Biochemist: The target is a lipocalin-like domain-containing protein from Flavobacteriaceae, possibly just one domain of it, and the binder is a 71-residue minibinder.

Target: MTFILTSCQNEKKLNGTWISAYKFTDNDTIKDYIVGDLPFNELITFDNGNFNYKEFNYGYERNGKFELKGKNLVDFGNDYFVIAGNEYYESEMIDPLTKDSIVFKNYNQNRVYKRLVDSLKNRTPEIKFTGKKFIRNFRKWTDTIHFINDSVYISNSWKFGDSDHFMWEMVNHNGFDILFTENYAPFIIKKQIGNEIYVSIFGNKKEDYILKEIE

Starting binder: MSRDRRFKALIRNEGASQDEGVIATVLRALADEKKGKVTLIVEYNGEVKSVEIDEEDFDPNGNVMVEVDSF

The predicted pose of the binder on its target:
């Protein structure tokens, strides 16, 4: 009896939109981040027994139904939750769920998602990145990012690598404006004032930045 | 063209100019949460090295940019 009521209350805590942050395996005191392919550009929206999953690297999207069984098992049934390119999950163990994060746990692998709170939704004017250059300041680093076309940007700081061309995509999803980039965590776009675009990054913690357009 | 999608670190020695740095492939990132440190095991020019950074400087969902005493 109490168990059934707890399950309904926990399901409502899932409601909302969540963005992928990182994966790790752990033992007692050490977190071993899974640092293979980056970035994990995924969005999950839960809505009262319905889900939407969207992955932007390969353009995969899935809508379906889920059921929260017991305290922490999300069962997708035949609508299974697809991770692009690698794994298919019919169910996910949540361990833990907080107001601002979900950890899906499979064996010793943990996949962390962060909540996009409703206050980040906006009716963003069309922001055009193509053809423009921006400065991003990060601590002691200054980087120039040039969006040379609708899918590729060049980063001055990363110009010494094996590739100087990186992918990007601007996504409008569920009221959020998100700039996915290959070298950086996704930028949640909050507003534009003049030549400055105000963004947030949701990695280990929330960080605020300004992309300043030049030229 | 083949794209290198492996996790990268842009590493600069303290005091270097902002236009200086090297790019290394991160093989492992090991966080000691009690100490608030992350050890990056990297490969650069065929050598495997390690650097230690503050966990607050580590971005697990993007390539990292770090300063170290020496590399």
């Amino acid at each position: 009896m109490t168990f059934i009521l707890t399950s309904c209350q926990n399901e409502k805590k899932l409601n909302g939109t969540w963005i992928s942050a990182y994966k790790f395996t752990d033992n007692d005191t050490i977190k071993d981040y899974i640092v293979g392919d980056l970035p994990f550009n995924e969005l999950i929206t839960f809505d009262n027994g319905n889900f939407n999953y969207k992955e932007f690297n390969y353009g995969y999207e899935r809508n379906g139904k889920f059921e929260l069984k017991g305290k922490n098992l999300v069962d997708f049934g035949n609508d299974y939750f697809v991770i692009a390119g690698n794994e298919y999950y019919e169910s996910e163990m949540i361990d833990p769920l907080t107001k601002d994060s979900i950890v899906f746990k499979n064996y010793n692998q943990n996949r962390v998602y962060k909540r996009l709170v409703d206050s980040l939704k906006n009716r963003t004017p069309e922001i055009k990145f193509t053809g423009k250059k921006f400065i991003r300041n990060f601590r002691k680093w200054t980087d120039t990012i040039h969006f040379i076309n609708d899918s590729v940007y060049i980063s001055n700081s990363w110009k010494f690598g094996d590739s100087d061309h990186f992918m990007w995509e601007m996504v409008n999803h569920n009221g959020f404006d998100i700039l996915f980039t290959e070298n950086y965590a996704p930028f949640i776009i909050k507003k534009q004032i003049g030549n400055e675009i105000y963004v947030s990054i949701f990695g280990n913690k929330k960080e605020d930045y300004i992309l300043k357009e030049i030229e | 063209m083949s794209r290198d999608r492996r996790f990268k670190a842009l590493i600069r020695n303290e005091g270097a100019s902002q236009d200086e740095g090297v790019i290394a492939t991160v093989l492992r990132a090991l966080a000691d949460e009690k100490k608030g440190k992350v050890t990056l095991i990297v490969e650069y020019n065929g050598e495997v090295k390690s650097v230690e950074i503050d966990e607050e400087d580590f971005d697990p969902n993007g390539n990292v940019m770090v300063e170290v005493d020496s590399f």

What is the site like?

Structural biologist: It includes the target's strand from I30 to Y33, the loop after it, and a patch where F138, W141 and W158 lie near the basic R139 and K140. All structures and binding outcomes here are computed predictions, with nothing measured experimentally.

Biochemist: What does E56->W do to the binder?

Structural biologist: In its loop, E56 forms a salt bridge with target K205, and its backbone hydrogen-bonds to target R139. The variant is predicted to bind more weakly than the start. Tryptophan rests against both residues but makes neither polar interaction, and the added packing apparently cannot compensate.

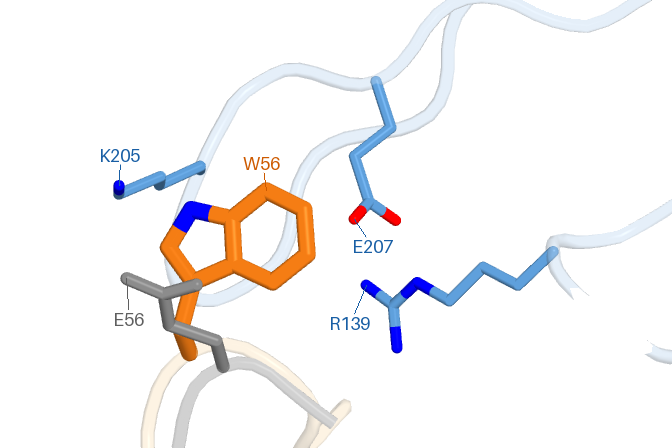
E56->W near target R139, K205 and E207, with the old side chain gray, the new one orange and target residues blue. Here and below, any dashes link polar atoms that lie close in one sampled model; the discussion ignores those that don't recur across predictions.

Biochemist: What about V26->R?

Structural biologist: V26, on the binder's second strand, only grazes target V35. This variant comes out far behind in the prediction, with no reliable placement on the target. There are no new contacts to interpret, but a long, charged side chain may fit poorly beside that hydrophobic valine.

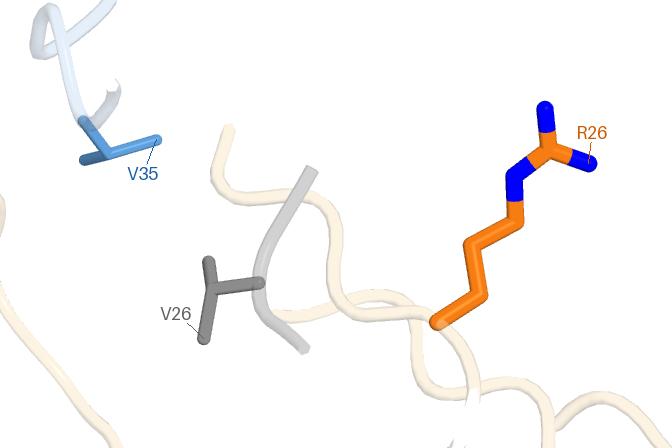
V26->R, overlaid on the earlier design's pose, beside target V35.

Biochemist: And R28->P, on the same strand?

Structural biologist: R28 makes a salt bridge with target D32. The edit is predicted to be strongly deleterious, and the binding arrangement becomes uncertain. Proline removes the charge and a backbone amide hydrogen, so it may also distort the strand where binder A29 and A31 pair with the target's backbone.

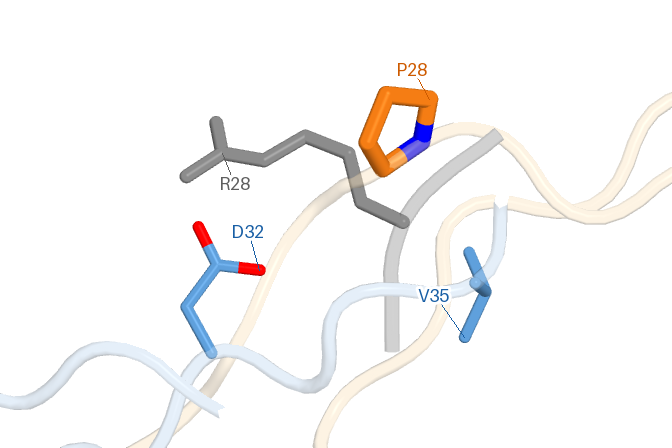
R28->P, superimposed on the earlier design's pose, with target D32 and V35.

Biochemist: How does F58->N fare?

Structural biologist: F58 reaches from a binder loop to lie against target Y33. With asparagine, the binder is predicted to bind much more weakly, and no trustworthy complex emerges. A small polar amide probably cannot replace the broad surface that phenylalanine offers the tyrosine.

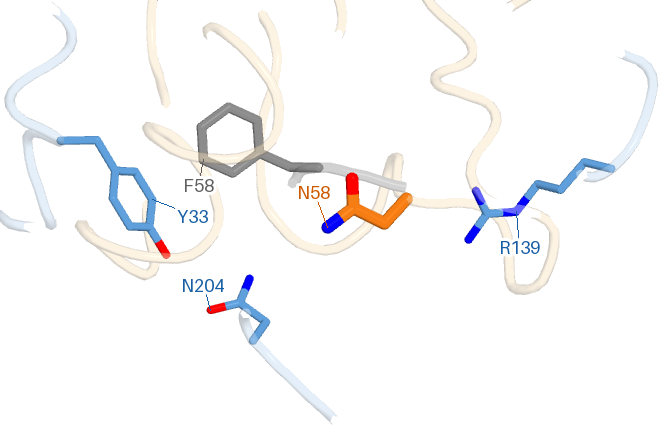
F58->N, laid over the earlier design's pose, with target Y33, R139 and N204.

Biochemist: What happens with M65->N?

Structural biologist: M65, on the binder's fifth strand, nestles against target W141 and W158. The variant comes out behind in the prediction. Asparagine still touches W141 and adds a hydrogen bond to the backbone of target K140, but loses W158. The salt bridge from binder D57 to target R139 also goes. The two tryptophans seem to prefer a longer, nonpolar partner.

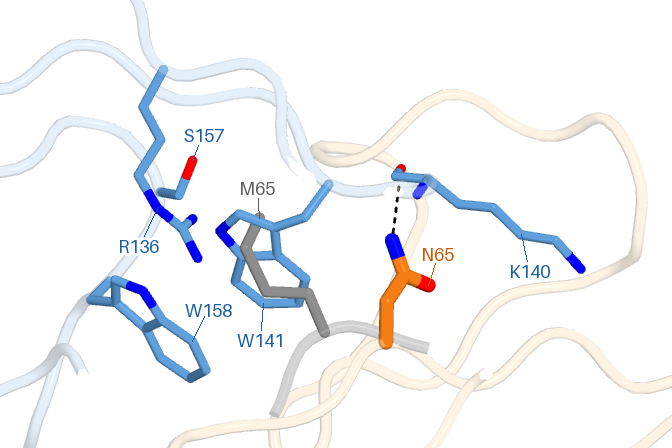
M65->N among target R136, K140, W141, S157 and W158.

Biochemist: And R12->P, on the binder's first strand?

Structural biologist: R12 lies against target W141 and hydrogen-bonds to the backbone of target K140. Predicted binding is far weaker, and the binder's position is unresolved. Proline cannot donate that hydrogen bond and suits strands poorly, so lost contacts, a disturbed fold or both could be responsible.

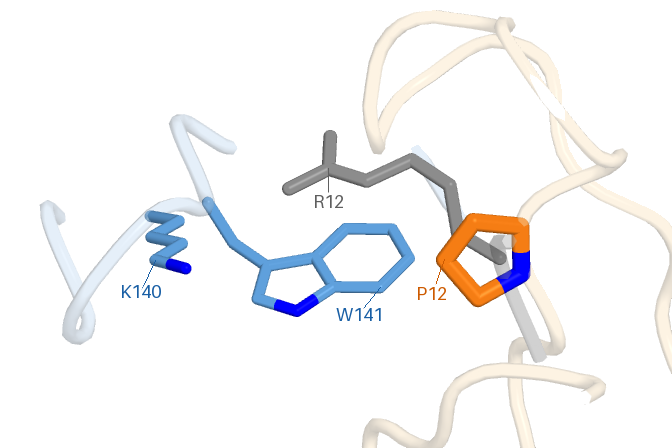
R12->P, overlaid on the earlier design's pose, beside target K140 and W141.

Biochemist: What does D59->E change?

Structural biologist: D59, in a binder loop, just brushes target A185. The variant is predicted to bind more tightly, so it replaces the start as the working design. Glutamate settles against target F138, and binder N61 gains contact with target F40, although binder L10 loses target S157 and binder D32 loses target I30. The extra methylene plausibly provides reach while keeping a negative charge near the target's arginines.

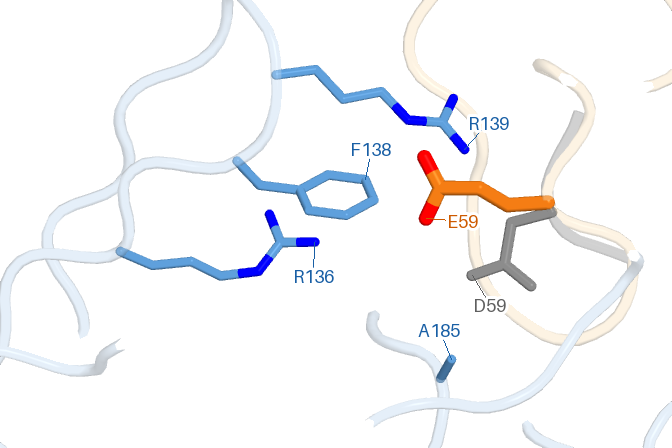
D59->E with target R136, F138, R139 and A185.

Biochemist: With E59 carried forward, what does A29->I do?

Structural biologist: Binder A29 pairs backbone to backbone with target Y33 and also sits against it. The edit is predicted to be deleterious. Isoleucine keeps both interactions and adds target V35, yet among other shifts, binder E55 loses its hydrogen bond to Y33 and binder K8 leaves target F160. The branched side chain may nudge the binder out of its better fit.

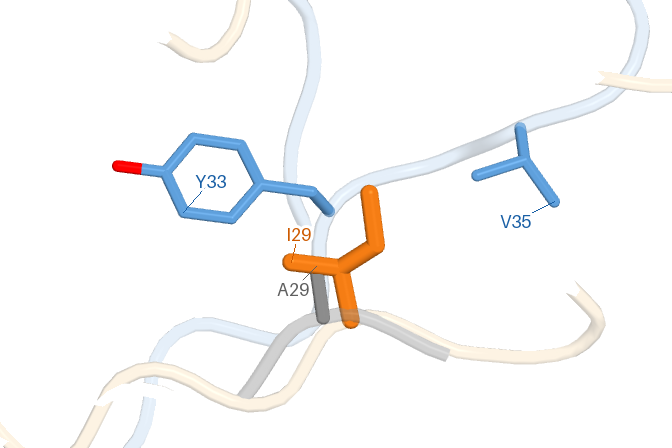
A29->I beside target Y33 and V35.

Biochemist: How about E59->R?

Structural biologist: The working design's E59 leans on target F138. Arginine comes out behind in the prediction. It retains F138 and even forms a salt bridge with target E207, but binder D57 loses its backbone hydrogen bond to target R139, and binder P60 loses target G203. A positive charge near target R136 and R139 may unsettle the loop.

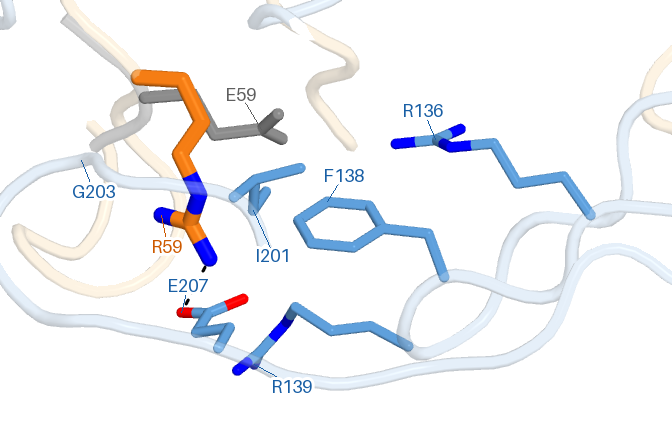
E59->R among target R136, F138, R139, I201, G203 and E207.

Biochemist: And V26->M?

Structural biologist: In the working design, V26 sits snugly against target V35. The methionine variant is predicted to bind far more weakly and cannot be placed with confidence. Since arginine fares similarly, charge alone is an unlikely explanation. This position may need valine's compact shape or its preference for strands.

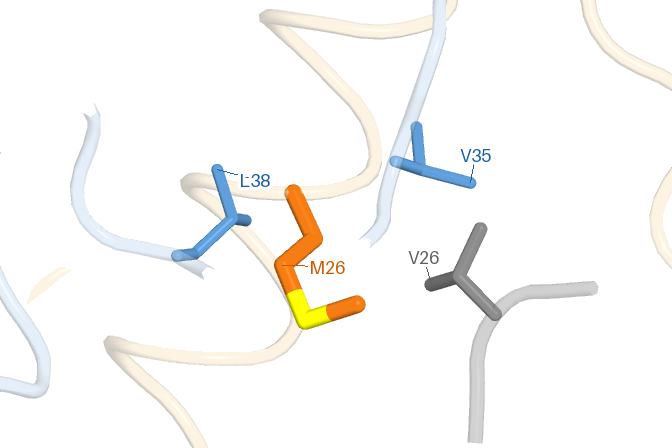
V26->M, superimposed on the earlier design's pose, with target V35 and L38.

Biochemist: What comes of N63->E?

Structural biologist: N63, in a binder loop, touches target W158 and N183, holding the latter through a backbone-to-backbone hydrogen bond and a further hydrogen bond. The prediction puts this variant behind. Glutamate keeps only W158, and binder E59 loses target F138. Unlike asparagine, its charged side chain cannot donate a hydrogen bond, which may help explain why N183 is released.

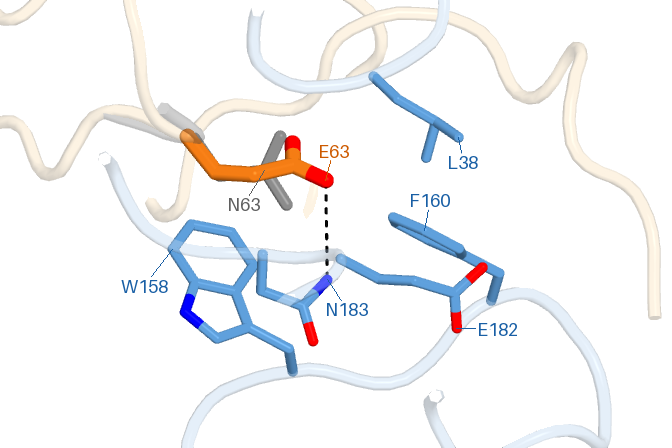
N63->E with target L38, W158, F160, E182 and N183.

Biochemist: What about R3->K, near the binder's amino terminus?

Structural biologist: R3 forms a salt bridge with target E182. The edit is predicted to be roughly neutral, and the working design keeps arginine. Lysine preserves the bridge and adds a hydrogen bond to the backbone of target H165, suggesting that either positive side chain serves.

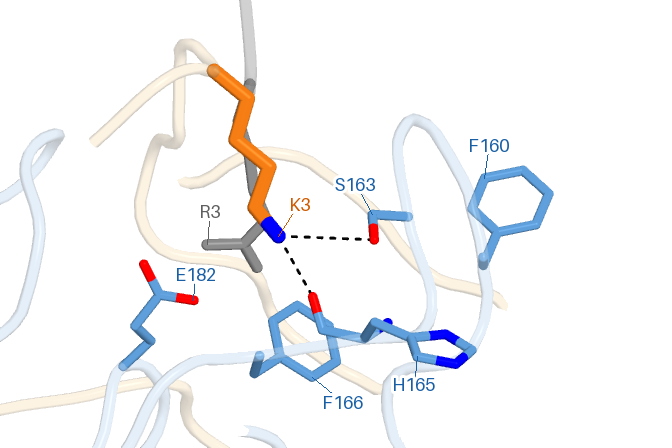
R3->K near target F160, S163, H165, F166 and E182.

Biochemist: How does E56->I compare?

Structural biologist: In the current working design, E56 makes only glancing contact with target R139 and K205. Isoleucine is predicted to be beneficial and joins E59 in the working design. Its backbone hydrogen-bonds to R139, but glutamate does that in the starting design too, so the contacts don't fully explain the gain. Perhaps isoleucine's branching steadies the loop in a way that glutamate and tryptophan do not.

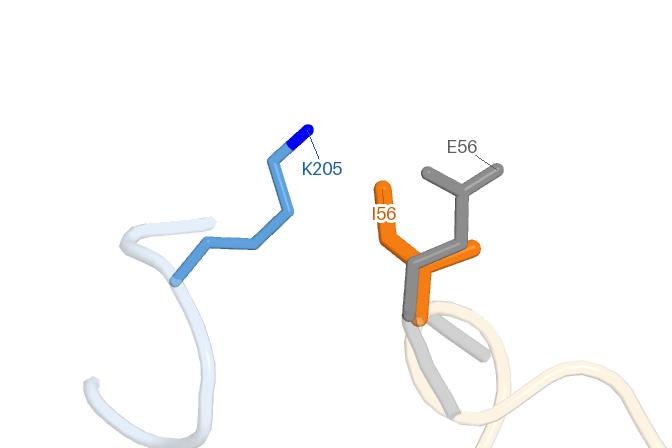
E56->I beside target K205.

Biochemist: On that background, what does M65->E do?

Structural biologist: Binder M65 still contacts target W141 and W158. With glutamate, the design is predicted to bind more weakly. The new side chain keeps W141 and gains a salt bridge with target R136, but loses W158 and approaches the negative target D143. Repulsion may contribute, though the loss of W158, shared with asparagine, points to nonpolar packing as the common need.

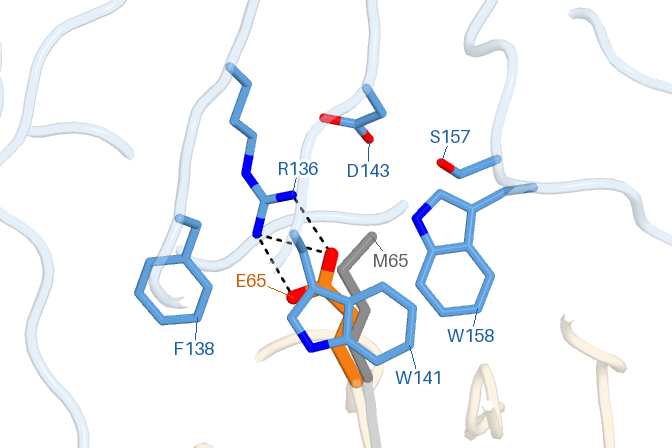
M65->E among target R136, F138, W141, D143, S157 and W158.

Biochemist: And N61->Y?

Structural biologist: The binder's loop residue N61 tucks against target A21, P39 and F40, with hydrogen bonds to the backbones of target F40 and A185. Tyrosine is predicted to be deleterious. It loses those bonds and merely skims target A21, P39, Y184 and A185. The ring is probably too large for the niche that asparagine fills.

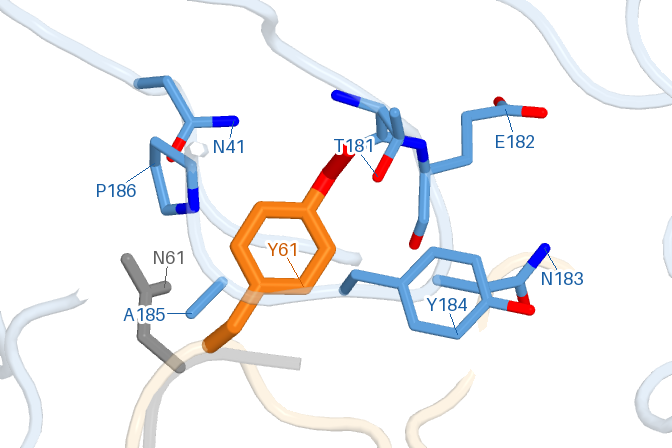
N61->Y near target N41, T181, E182, N183, Y184, A185 and P186.

Biochemist: Which design ranks best overall?

Structural biologist: The one carrying E56->I + D59->E, which comes out far ahead of the start in the prediction and has a confidently modelled interface.

Final binder: MSRDRRFKALIRNEGASQDEGVIATVLRALADEKKGKVTLIVEYNGEVKSVEIDEIDFEPNGNVMVEVDSF

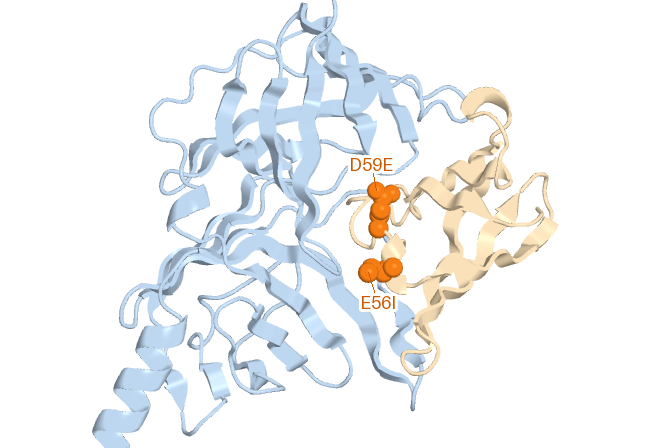
The whole final complex, with the target pale blue, the binder pale orange and the side chains from E56->I + D59->E as orange spheres.

Biochemist: So what does this target want from a binder?

Structural biologist: The predictions favor an intact binder strand pairing with target K31 and Y33. Along it, they prefer a compact valine at 26, an arginine at 28 facing target D32, and a small alanine at 29. They also favor covering the target's aromatic residues, with binder F58 on Y33, binder R12 on W141, and the nonpolar binder M65 on both W141 and W158.

In the binder's loop, the preferred residues are isoleucine at 56, glutamate at 59 to reach target F138, and small, hydrogen-bonding asparagines at 61 and 63. Position 3 accepts arginine or lysine.

The predictions argue against proline in the contacting strands, extra bulk at 26, 29 or 61, tryptophan at 56, arginine at 59, and polar replacements at 58 or 65. A new salt bridge or hydrogen bond is not enough on its own, because the variants at 59 and 65 that gain one also give up existing contacts and are predicted to bind more weakly.